# Reading a Minibinder Interface Around an Exposed Phenylalanine

A phenylalanine on a surface strand is the most distinctive feature of this site, on an Mth938-like domain-containing protein from Alphaproteobacteria. Around it lie a methionine, an isoleucine and a serine, with a helix rich in positive charge on either side. The binder is an 87-residue minibinder that meets this surface with two helices and the loop that follows the first.

Target sequence: MSDDQLHLPGQYAIDSYGNGGFRFADMSHKGSLLILPAAMSNWPVKDGDELIETQFTKIIEQADSIDILVLGMGDKMYIPPKPIRQMCKQAGIVIEFMSTSNAVRTYNVLLDEQRRIAAALIAIE

Starting binder sequence: SSELERKLIEIMGFRLADNIINDDDDIVDEKAFEKYYKKKMKNLDELAEIVKKDPKNKKLLKQVEDVKEDVKNFRKQVKEMVKEKNQ

A model of the two together, with the target as the first chain:
């Protein structure tokens, strides 16, 4: 079954990552992962150094439910392009950008604290 | 422990972009950035020393080192941004 059809209601802690994917809720997802307030789904984004605005539309649409976006950018972090930083700021979303390994840890801690979060996580090997 | 993990997340900061880079014009306050970087690395070094004292914290020590790598890479990218603006 293609992981691009992932739709899991809720937000679950990420148990492990690598090999191009993530494990959570006793499931394996291959590819990048988008975590929104109501559901976890496939994020069709592969490269953290080539981000564009349209990749963040679903996040902005739910901005009233999101205080913090945790952005995991792959093997290393990149300063996101200005349009993306401005979109988040105008929507009232604090963006925290980092490598995917740090993003997973940050997301799990913030989830445990019941924070209003989203996460966009680029898969790494 | 969860207290040490929370301290690590606080050191990474949720105010990274707002305090260093003006999102309207990408102007970097270089003095504020270097002060930010030095403080962040000092806090991470201090946390690493605390974490090293207990063998149960082996996983957390790796996490501290991973955060240090992101902070070093952020500094590298800020320097490139400043270089491009000054051309």
């Amino acid at each position: 079954m293609s992981d691009d059809q992932l739709h899991l209601p809720g937000q679950y802690a990420i148990d492990s990552y690598g090999n191009g994917g993530f494990r959570f809720a006793d499931m394996s997802h291959k590819g990048s992962l988008l975590i929104l307030p109501a559901a976890m789904s496939n994020w069709p984004v592969k490269d953290g150094d080539e981000l564009i605005e349209t990749q963040f539309t679903k996040i902005i649409e739910q901005a009233d439910s999101i205080d913090i976006l945790v952005l995991g950018m792959g093997d290393k972090m990149y300063i996101p392009p200005k349009p993306i930083r401005q979109m988040c700021k105008q929507a009232g979303i604090v963006i925290e950008f980092m490598s995917t390994s740090n993003a997973v840890r940050t997301y799990n801690v913030l989830l445990d604290e019941q924070r209003r979060i989203a996460a966009a996580l680029i898969a790494i090997e | 422990s969860s207290e040490l993990e929370r301290k690590l997340i606080e050191i990474m900061g949720f105010r990274l972009a707002d305090n260093i880079i003006n999102d309207d014009d990408d102007i970097v306050d270089e003095k504020a950035f270097e002060k930010y970087y030095k403080k962040k690395m000092k806090n991470l070094d201090e946390l690493a020393e605390i974490v090293k004292k207990d063998p149960k914290n082996k996983k957390l020590l790796k996490q501290v080192e991973d955060v240090k790598e992101d902070v070093k890479n952020f500094r590298k990218q800020v320097k490139e941004m400043v270089k491009e603006k000054n051309q």

The phenylalanine is target Phe97. Structures and outcomes alike are computed with a structural model, not measured; they are plausible but untested. Each variant is compared with the reference, the best design so far, and its edits are carried forward only if it replaces that reference.

## The binder's loop and the Phe97 strand

What happens with Met12Ser + Phe14Met + Asp25Thr + Glu69Lys? In the starting design, binder Met12 on helix 1 lies against target Met98 and Asn102, while the backbone of loop residue Phe14 hydrogen-bonds to Glu96.

Result: The variant scores above the reference and replaces it, so all four edits are carried forward. Met14 now rests on Phe97 and pairs with it backbone to backbone, whereas Ser12 makes only slight contact. Thr25 and Lys69 have no steady target contact. Hydrophobic contact between Met14 and Phe97 may help, but the edits are not separated.

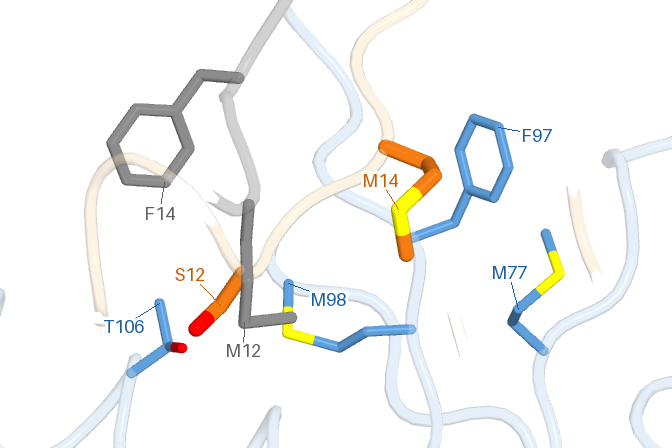
Close-up of Phe14Met and Met12Ser near target Met77, Phe97, Met98 and Thr106, with the old side chains gray, the new ones orange, the target's residues blue, and the old binder laid onto the new pose. Only one of the repeated predictions is pictured each time, with dashes for its possible hydrogen bonds; the text follows the consensus of the predictions, so the two can differ.

What if the loop and both helices change through Glu5Phe + Met14Lys + Asp18Leu + Asp66Asn?

Result: Computed binding goes down, and the reference stays. Lys14 loses both the packing and the backbone pairing with Phe97. Phe5 gains contact with Arg105, and the backbone of Asn66 hydrogen-bonds to Asn102, while Leu18 finds no steady partner. A charged lysine probably suits the greasy Phe97 less well than methionine, though three other edits share the result.

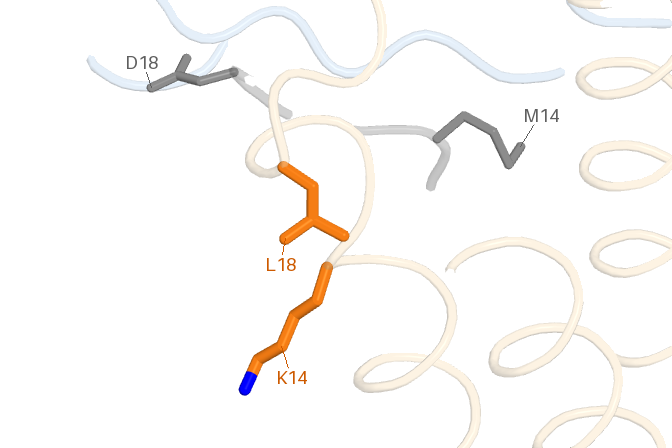
Close-up of Met14Lys and Asp18Leu, with the old binder laid onto the new pose and no target residue close enough to be drawn.

Can an aromatic ring serve at position 14, in Met14Tyr + Asp66Gly + Asn73Lys?

Result: This variant is predicted to bind far worse than the reference. Tyr14 keeps its backbone pairing with Phe97 and touches both Phe97 and Met77, so lost contact at position 14 is not the explanation. On helix 3, Lys73 gives up Asn73's contact with Met77, and Gly66 loses slight contacts with Ser101 and Asn102. Lysine's charge may be a poor match for Met77, but the edits cannot be told apart.

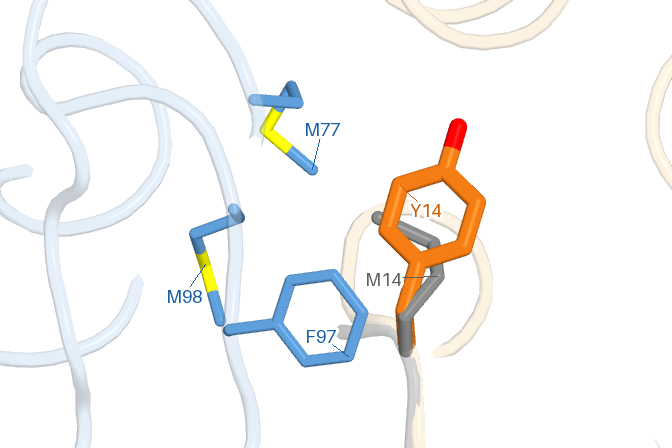
Close-up of Met14Tyr with target Met77, Phe97 and Met98.

## The acidic loop and its charged neighbors

Can hydrophobic side chains replace charge in Glu5Leu + Leu16Met + Ile21Phe + Asp23Phe? In the reference, loop residue Asp23 forms salt bridges with target Arg85 and Lys89.

Result: Computed binding is about level with the reference, which stays in place. Phe23 trades the salt bridges for packing against Arg85 and Phe97. Leu5 gains Val109 and Phe21 settles on Ile79, but Met16 loses Leu16's contacts with Arg85 and Phe97. The new hydrophobic contacts may offset the lost charge pairs.

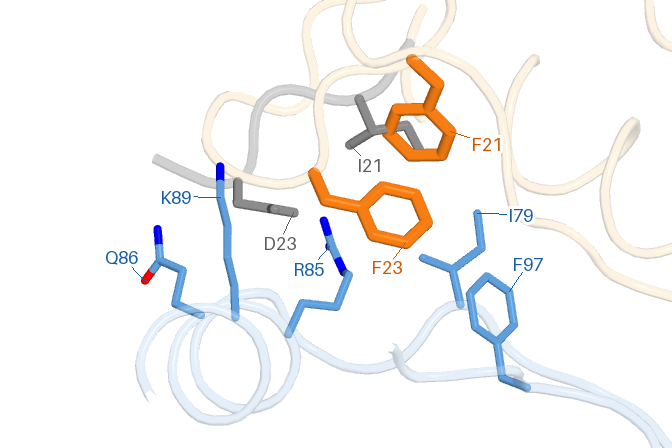
Close-up of Asp23Phe and Ile21Phe with target Ile79, Arg85, Gln86, Lys89 and Phe97.

Does the loop accept Arg15Tyr + Asp24Glu + Asp66Gln + Val67Ile? Arg15 starts out against Val94 and Glu96, with a salt bridge to Glu96.

Result: The variant scores below the reference. Tyr15, which lacks arginine's positive charge, cannot keep the salt bridge and only grazes Ile95 and Glu96. Glu24 retains the hydrogen bonds to Lys82 and Gln86, Gln66 gains one to Ser99, and Ile67 changes little. The contacts do not show which edit causes the drop.

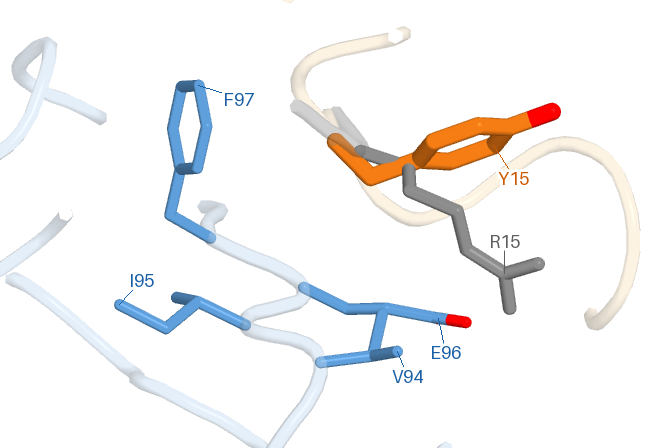
Close-up of Arg15Tyr with target Val94, Ile95, Glu96 and Phe97.

How much does the loop rely on side-chain bulk, judging by Ser12Ala + Leu16Gly + Glu65Lys?

Result: Little changes in the prediction, and the reference stays. Gly16 has no side chain to reach Arg85 and Phe97, and Ala12 loses slight contacts with Met98 and Thr106. Lys65 touches nothing steadily, as Glu65 did before it. Elsewhere, unchanged Asp66 gains a salt bridge with Arg105, which may compensate.

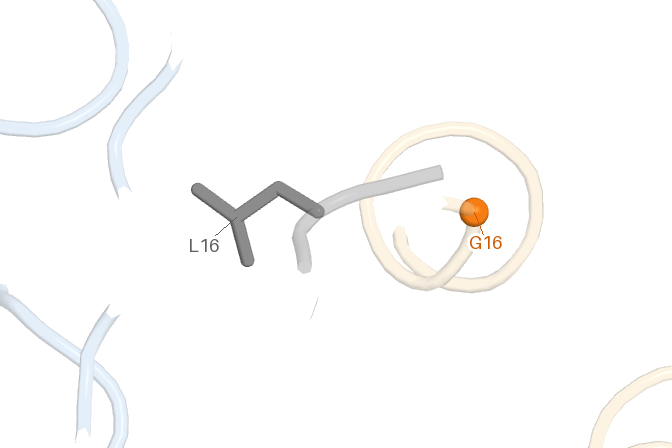
Close-up of Leu16Gly, with the old binder laid onto the new pose and no target residue close enough to be drawn.

## Helix 3 at Met77 and Ser99

What becomes of the site with Arg15Glu + Leu16Ala + Asp26Glu + Asp70His? Asp70 on helix 3 hydrogen-bonds to Ser99, including its backbone, and to Asn102, and it also lies against Met77 and Met98.

Result: The variant is predicted to bind far more weakly than the reference. The model does not place this binder reliably, so the new contacts of all four residues are unknown. Glu15 would bring a negative charge toward Glu96, one possible source of trouble, but nothing here isolates it from the other edits.

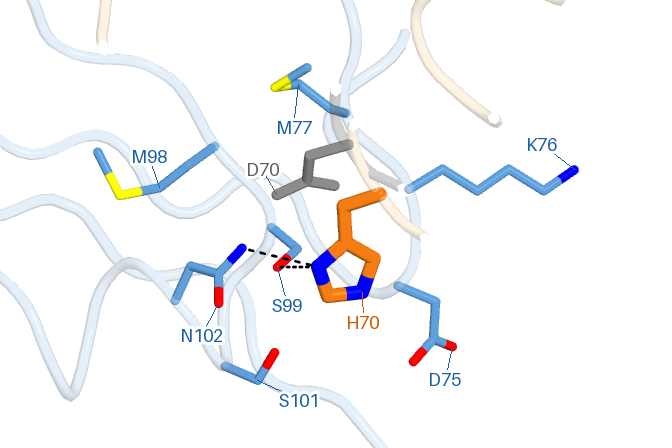
Close-up of Asp70His with target Asp75, Lys76, Met77, Met98, Ser99, Ser101 and Asn102.

What does a smaller side chain do there, in Asp26Glu + Asp70Ala + Asn73His?

Result: There is a large predicted loss. Ala70 cannot make the side-chain hydrogen bonds to Ser99 and Asn102 and has only slight contact with Met77. His73 also touches Met77 weakly. Glu26, by contrast, keeps the salt bridge with Arg85 and adds contact with Lys82. The missing polar contacts at position 70 are a likely contributor, though not an isolated one.

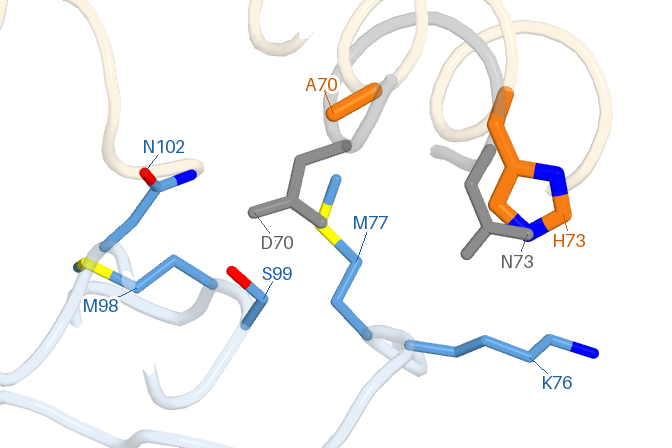
Close-up of Asp70Ala and Asn73His with target Lys76, Met77, Met98, Ser99 and Asn102.

Do close relatives work in Leu16Gln + Asp70Glu + Phe74Leu? Phe74, one turn along helix 3 from Asp70, covers Met77, Ile79 and Phe97.

Result: The variant is predicted to bind worse. Glu70 preserves the hydrogen bonds to Ser99 and Asn102 but loses Met77. Leu74 stays on Met77 and Ile79 yet no longer reaches Phe97, and Gln16 has no steady contact. Leucine's smaller, non-aromatic side chain may cover the phenylalanine less well, though the edits act together.

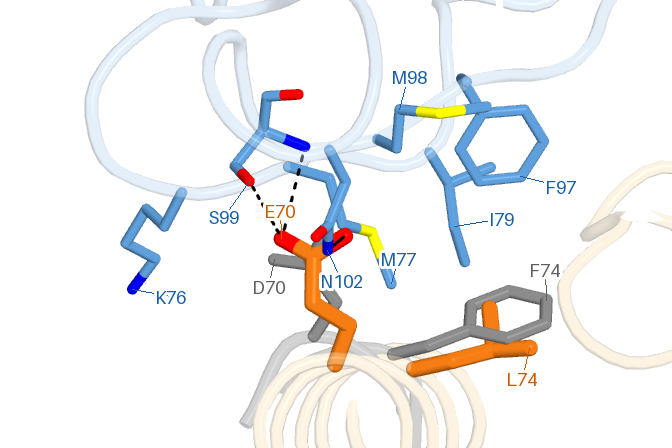
Close-up of Asp70Glu and Phe74Leu with target Lys76, Met77, Ile79, Phe97, Met98, Ser99 and Asn102.

## Helix 1 beside Arg105

Can larger side chains fill both helices in Ile9Tyr + Ile21Phe + Gln63Phe + Gln77Arg? Ile9 rests on target Arg105, Thr106 and Val109.

Result: Computed binding goes down sharply. Tyr9 shifts toward Val109 and Leu110 and hydrogen-bonds to Glu113 and Arg115. Phe21 and Phe63 gain hydrophobic or neighboring contacts, but Arg77 loses a hydrogen bond to the backbone of Ile79 and its packing on Tyr78 and Ile79. Arg77 also sits near Lys76, where like charges may repel.

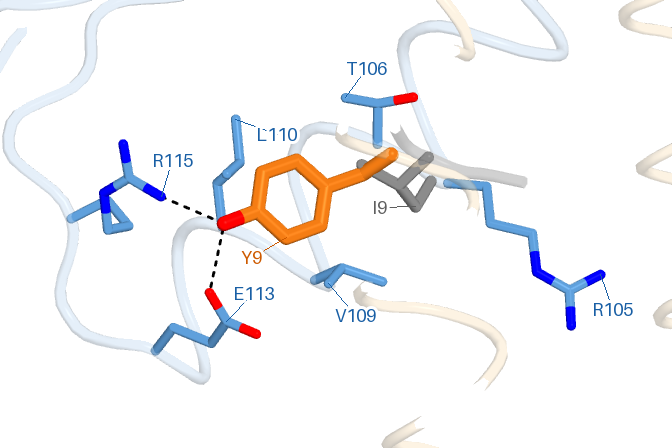
Close-up of Ile9Tyr with target Arg105, Thr106, Val109, Leu110, Glu113 and Arg115.

What does reversing a charge do in Arg15Glu + Leu16Phe + Gln63Thr?

Result: This variant scores below the reference. Glu15 replaces a salt bridge to Glu96 with two negative charges close together, which probably disfavors binding. Phe16 keeps contact with Phe97 but not Arg85, while Thr63 still rests on Arg105. The other edits may also contribute.

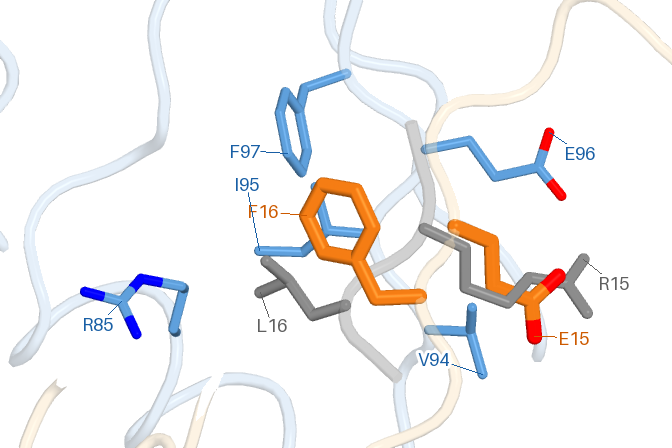
Close-up of Arg15Glu and Leu16Phe with target Arg85, Val94, Ile95, Glu96 and Phe97.

What follows from Ile9Val + Ile11Leu + Asp23Thr, which alters helix 1 and the acidic loop?

Result: The variant is predicted to bind better than the reference and becomes the new one, with all three edits carried forward. Val9 keeps Ile9's contacts, and Leu11, like Ile11, has no steady target contact. Thr23 gives up the salt bridges but lies against Arg85, Gln86 and Lys89. On helix 1, Glu5 gains Val109, Leu8 gains Arg105, and Ser12 hydrogen-bonds to Arg105. This fuller contact may help, but no single edit can claim the gain.

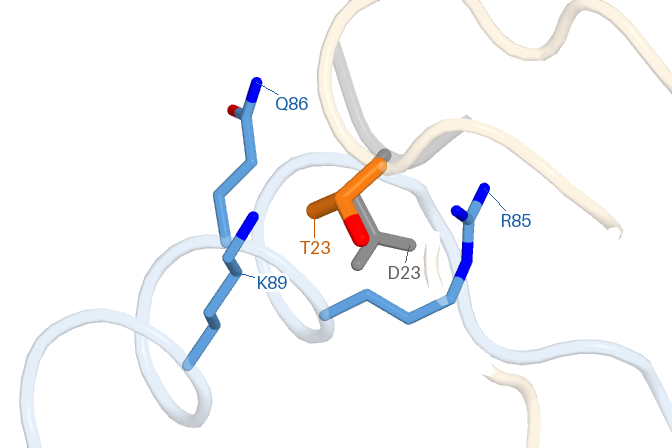
Close-up of Asp23Thr with target Arg85, Gln86 and Lys89.

## Loop edges and the helix 3 contacts

Do residues at the margin matter in Asn22Ser + Lys59Ile + Val82Ile?

Result: The prediction is essentially unchanged, and the reference stays. Ser22 touches Arg85 as lightly as Asn22 did. Ile59 and Ile82, both on helix 3, have no steady target contact, nor did the residues they replace. With so little contact at stake, a flat outcome is unsurprising.

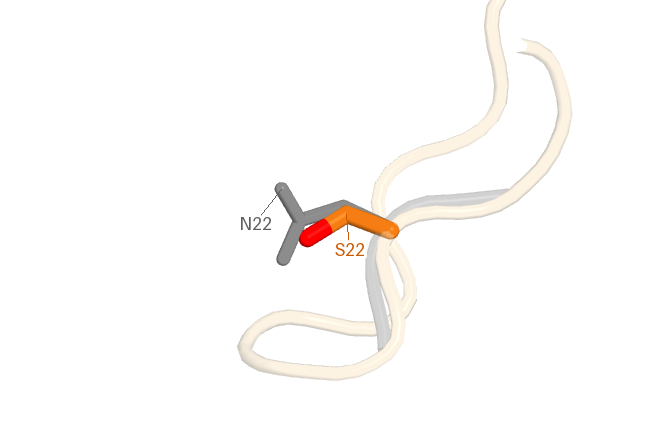
Close-up of Asn22Ser, with no target residue close enough to be drawn.

How do the helices respond to Leu8Glu + Gly13His + Asp24Glu + Gln77Trp? Gln77 hydrogen-bonds to the backbone of Met77 and Ile79.

Result: The variant is predicted to bind far worse. Trp77 keeps packing against Ile79 but loses those hydrogen bonds and Tyr78; its ring system cannot replace glutamine's amide. Glu8 nearly loses Arg105, His13 moves onto Leu110, and Glu24's backbone hydrogen bond shifts from Lys82 to Gln86. The loss at position 77 may matter, but it is one change among four.

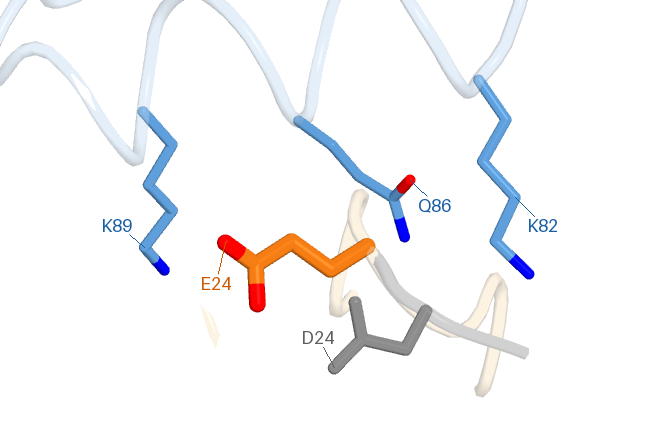
Close-up of Asp24Glu with target Lys82, Gln86 and Lys89.

Can other side chains hold the center in Ser1Val + Asp70Ser + Phe74Trp?

Result: A large predicted loss follows. Ser70 loses the hydrogen bonds to Ser99 and Asn102, keeping slight contact with Met77. Trp74 still covers Met77 and Phe97 but not Ile79, while Val1 gains Val109. Serine is shorter than aspartate and uncharged, which may explain its lost reach; the share owed to Trp74 is unclear.

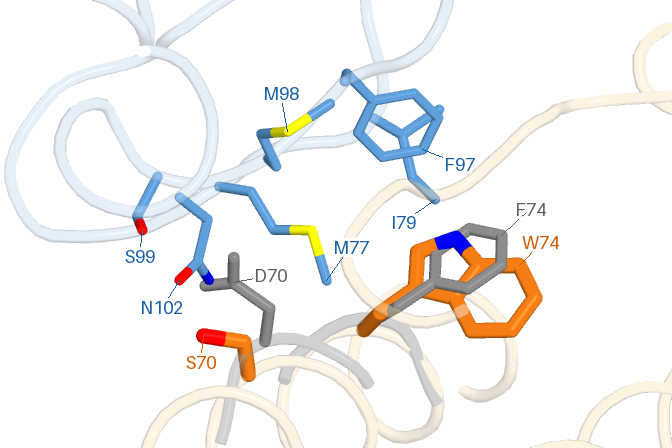
Close-up of Asp70Ser and Phe74Trp with target Met77, Ile79, Phe97, Met98, Ser99 and Asn102.

## Arg105, Phe97 and the loop between

Can a charge pair with Arg105 help in Leu8Glu + Val9Leu + Leu16Val?

Result: Computed binding falls far below the reference. Glu8 does form a salt bridge with Arg105, and Val16 gains Phe97. Leu9, however, loses Arg105, and unchanged Glu5 and Ser12 lose their contacts with Val109 and Arg105. The contacts alone do not account for so large a drop.

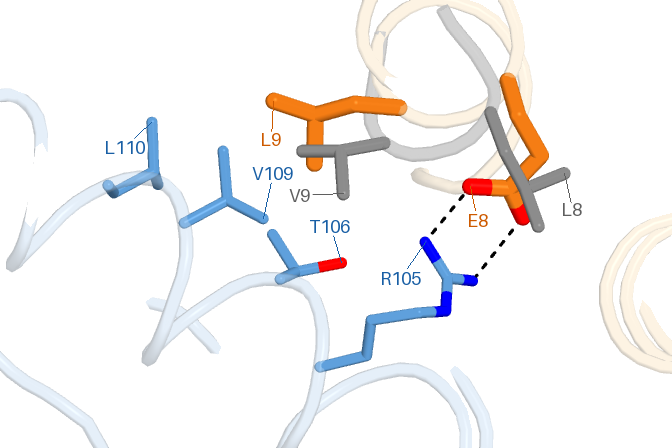
Close-up of Val9Leu and Leu8Glu with target Arg105, Thr106, Val109 and Leu110.

What if charge and size change together in Ser12Leu + Met14Asp + Gln63Arg + Phe74Ala?

Result: The variant is predicted to bind more weakly. Leu12 exchanges its hydrogen bond with Arg105 for contact with Asn102. Asp14 loses Phe97, and Ala74 retains only Met77. Arg63 still lies against Arg105, now with like charges close. Losing hydrophobic cover on Phe97 from two positions probably hurts, but the edits are not separated.

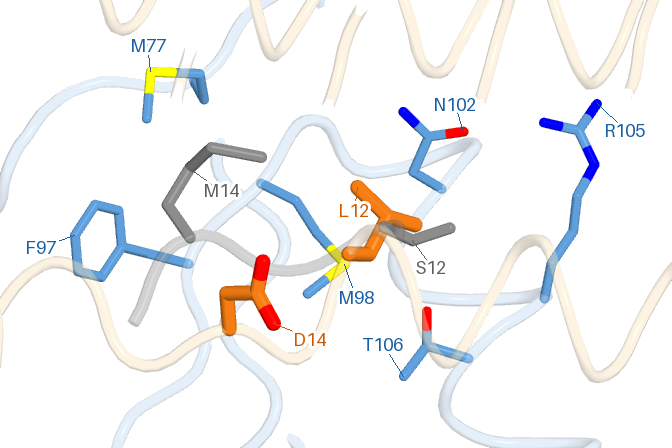
Close-up of Ser12Leu and Met14Asp with target Met77, Phe97, Met98, Asn102, Arg105 and Thr106.

Are uncharged, hydrophobic replacements accepted in Glu5Ile + Met14Phe + Thr23Val + Asn73Val?

Result: The variant scores about even with the reference, which is retained. Phe14 keeps Phe97 and adds Met77, and Val23 preserves all of Thr23's contacts. Val73 loses a hydrogen bond to the backbone of Met77 but still rests on that residue, while Ile5 keeps Arg105 and loses Val109. Similar hydrophobic contact may explain the small change.

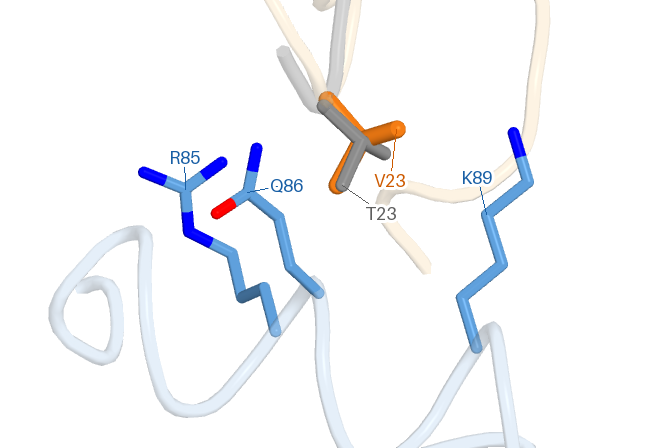
Close-up of Thr23Val with target Arg85, Gln86 and Lys89.

Does the loop need its arginine, judging by Glu5Gln + Arg15Pro + Thr25Asp?

Result: There is no clear change in the prediction, so the reference stays. Pro15 loses the salt bridge but remains against Glu96. Gln5 makes only slight contact with Val109, and Asp25 touches Lys82 as weakly as Thr25 did. Unlike glutamate, proline places no negative charge beside Glu96, which may be why it is tolerated.

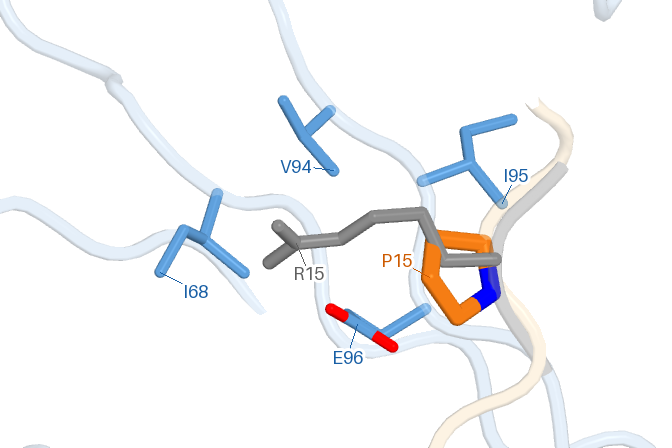
Close-up of Arg15Pro with target Ile68, Val94, Ile95 and Glu96.

## The complete interface

The best design is the starting binder with Ile9Val + Ile11Leu + Met12Ser + Phe14Met + Asp23Thr + Asp25Thr + Glu69Lys. It is predicted to bind far better than the start.

Final binder sequence: SSELERKLVELSGMRLADNIINTDTDIVDEKAFEKYYKKKMKNLDELAEIVKKDPKNKKLLKQVEDVKKDVKNFRKQVKEMVKEKNQ

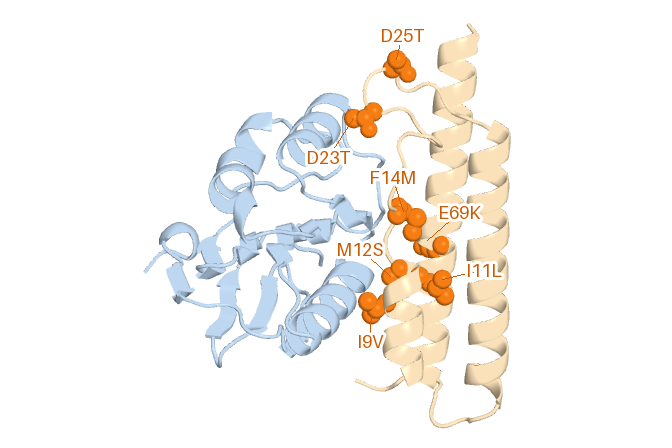
The whole final complex, with the target pale blue, the binder pale orange, and the side chains that differ from the start as orange spheres.

## What this target wants from a binder

The predictions favor a helix 3 that combines polar and aromatic contacts. Asp70 suits Ser99 and Asn102: every variant that replaces it scores lower, with glutamate losing less than alanine, serine or histidine. Phe74 covers Met77, Ile79 and Phe97, and leucine, alanine and tryptophan all appear in weaker variants. Gln77 is best kept for its hydrogen bonds to the target backbone. All these edits came in combinations, so their separate costs remain uncertain.

In the loop, position 14 favors methionine, with phenylalanine also tolerated in the later design; lysine, aspartate and tyrosine all occur in losing variants. Threonine or valine suits position 23, beside Arg85, Gln86 and Lys89. At position 15, arginine or proline is acceptable, but glutamate beside Glu96 is best avoided.

On helix 1, the predictions favor leucine at position 8 and valine at position 9, next to Arg105. A glutamate at position 8 accompanies large losses even when it forms a salt bridge, so a charge pair alone is no guarantee. Position 5 is more permissive. Overall, the predictions favor hydrophobic cover for Phe97, hydrogen bonds for Ser99 and the nearby backbone, and no like charges placed beside Glu96 or Lys76.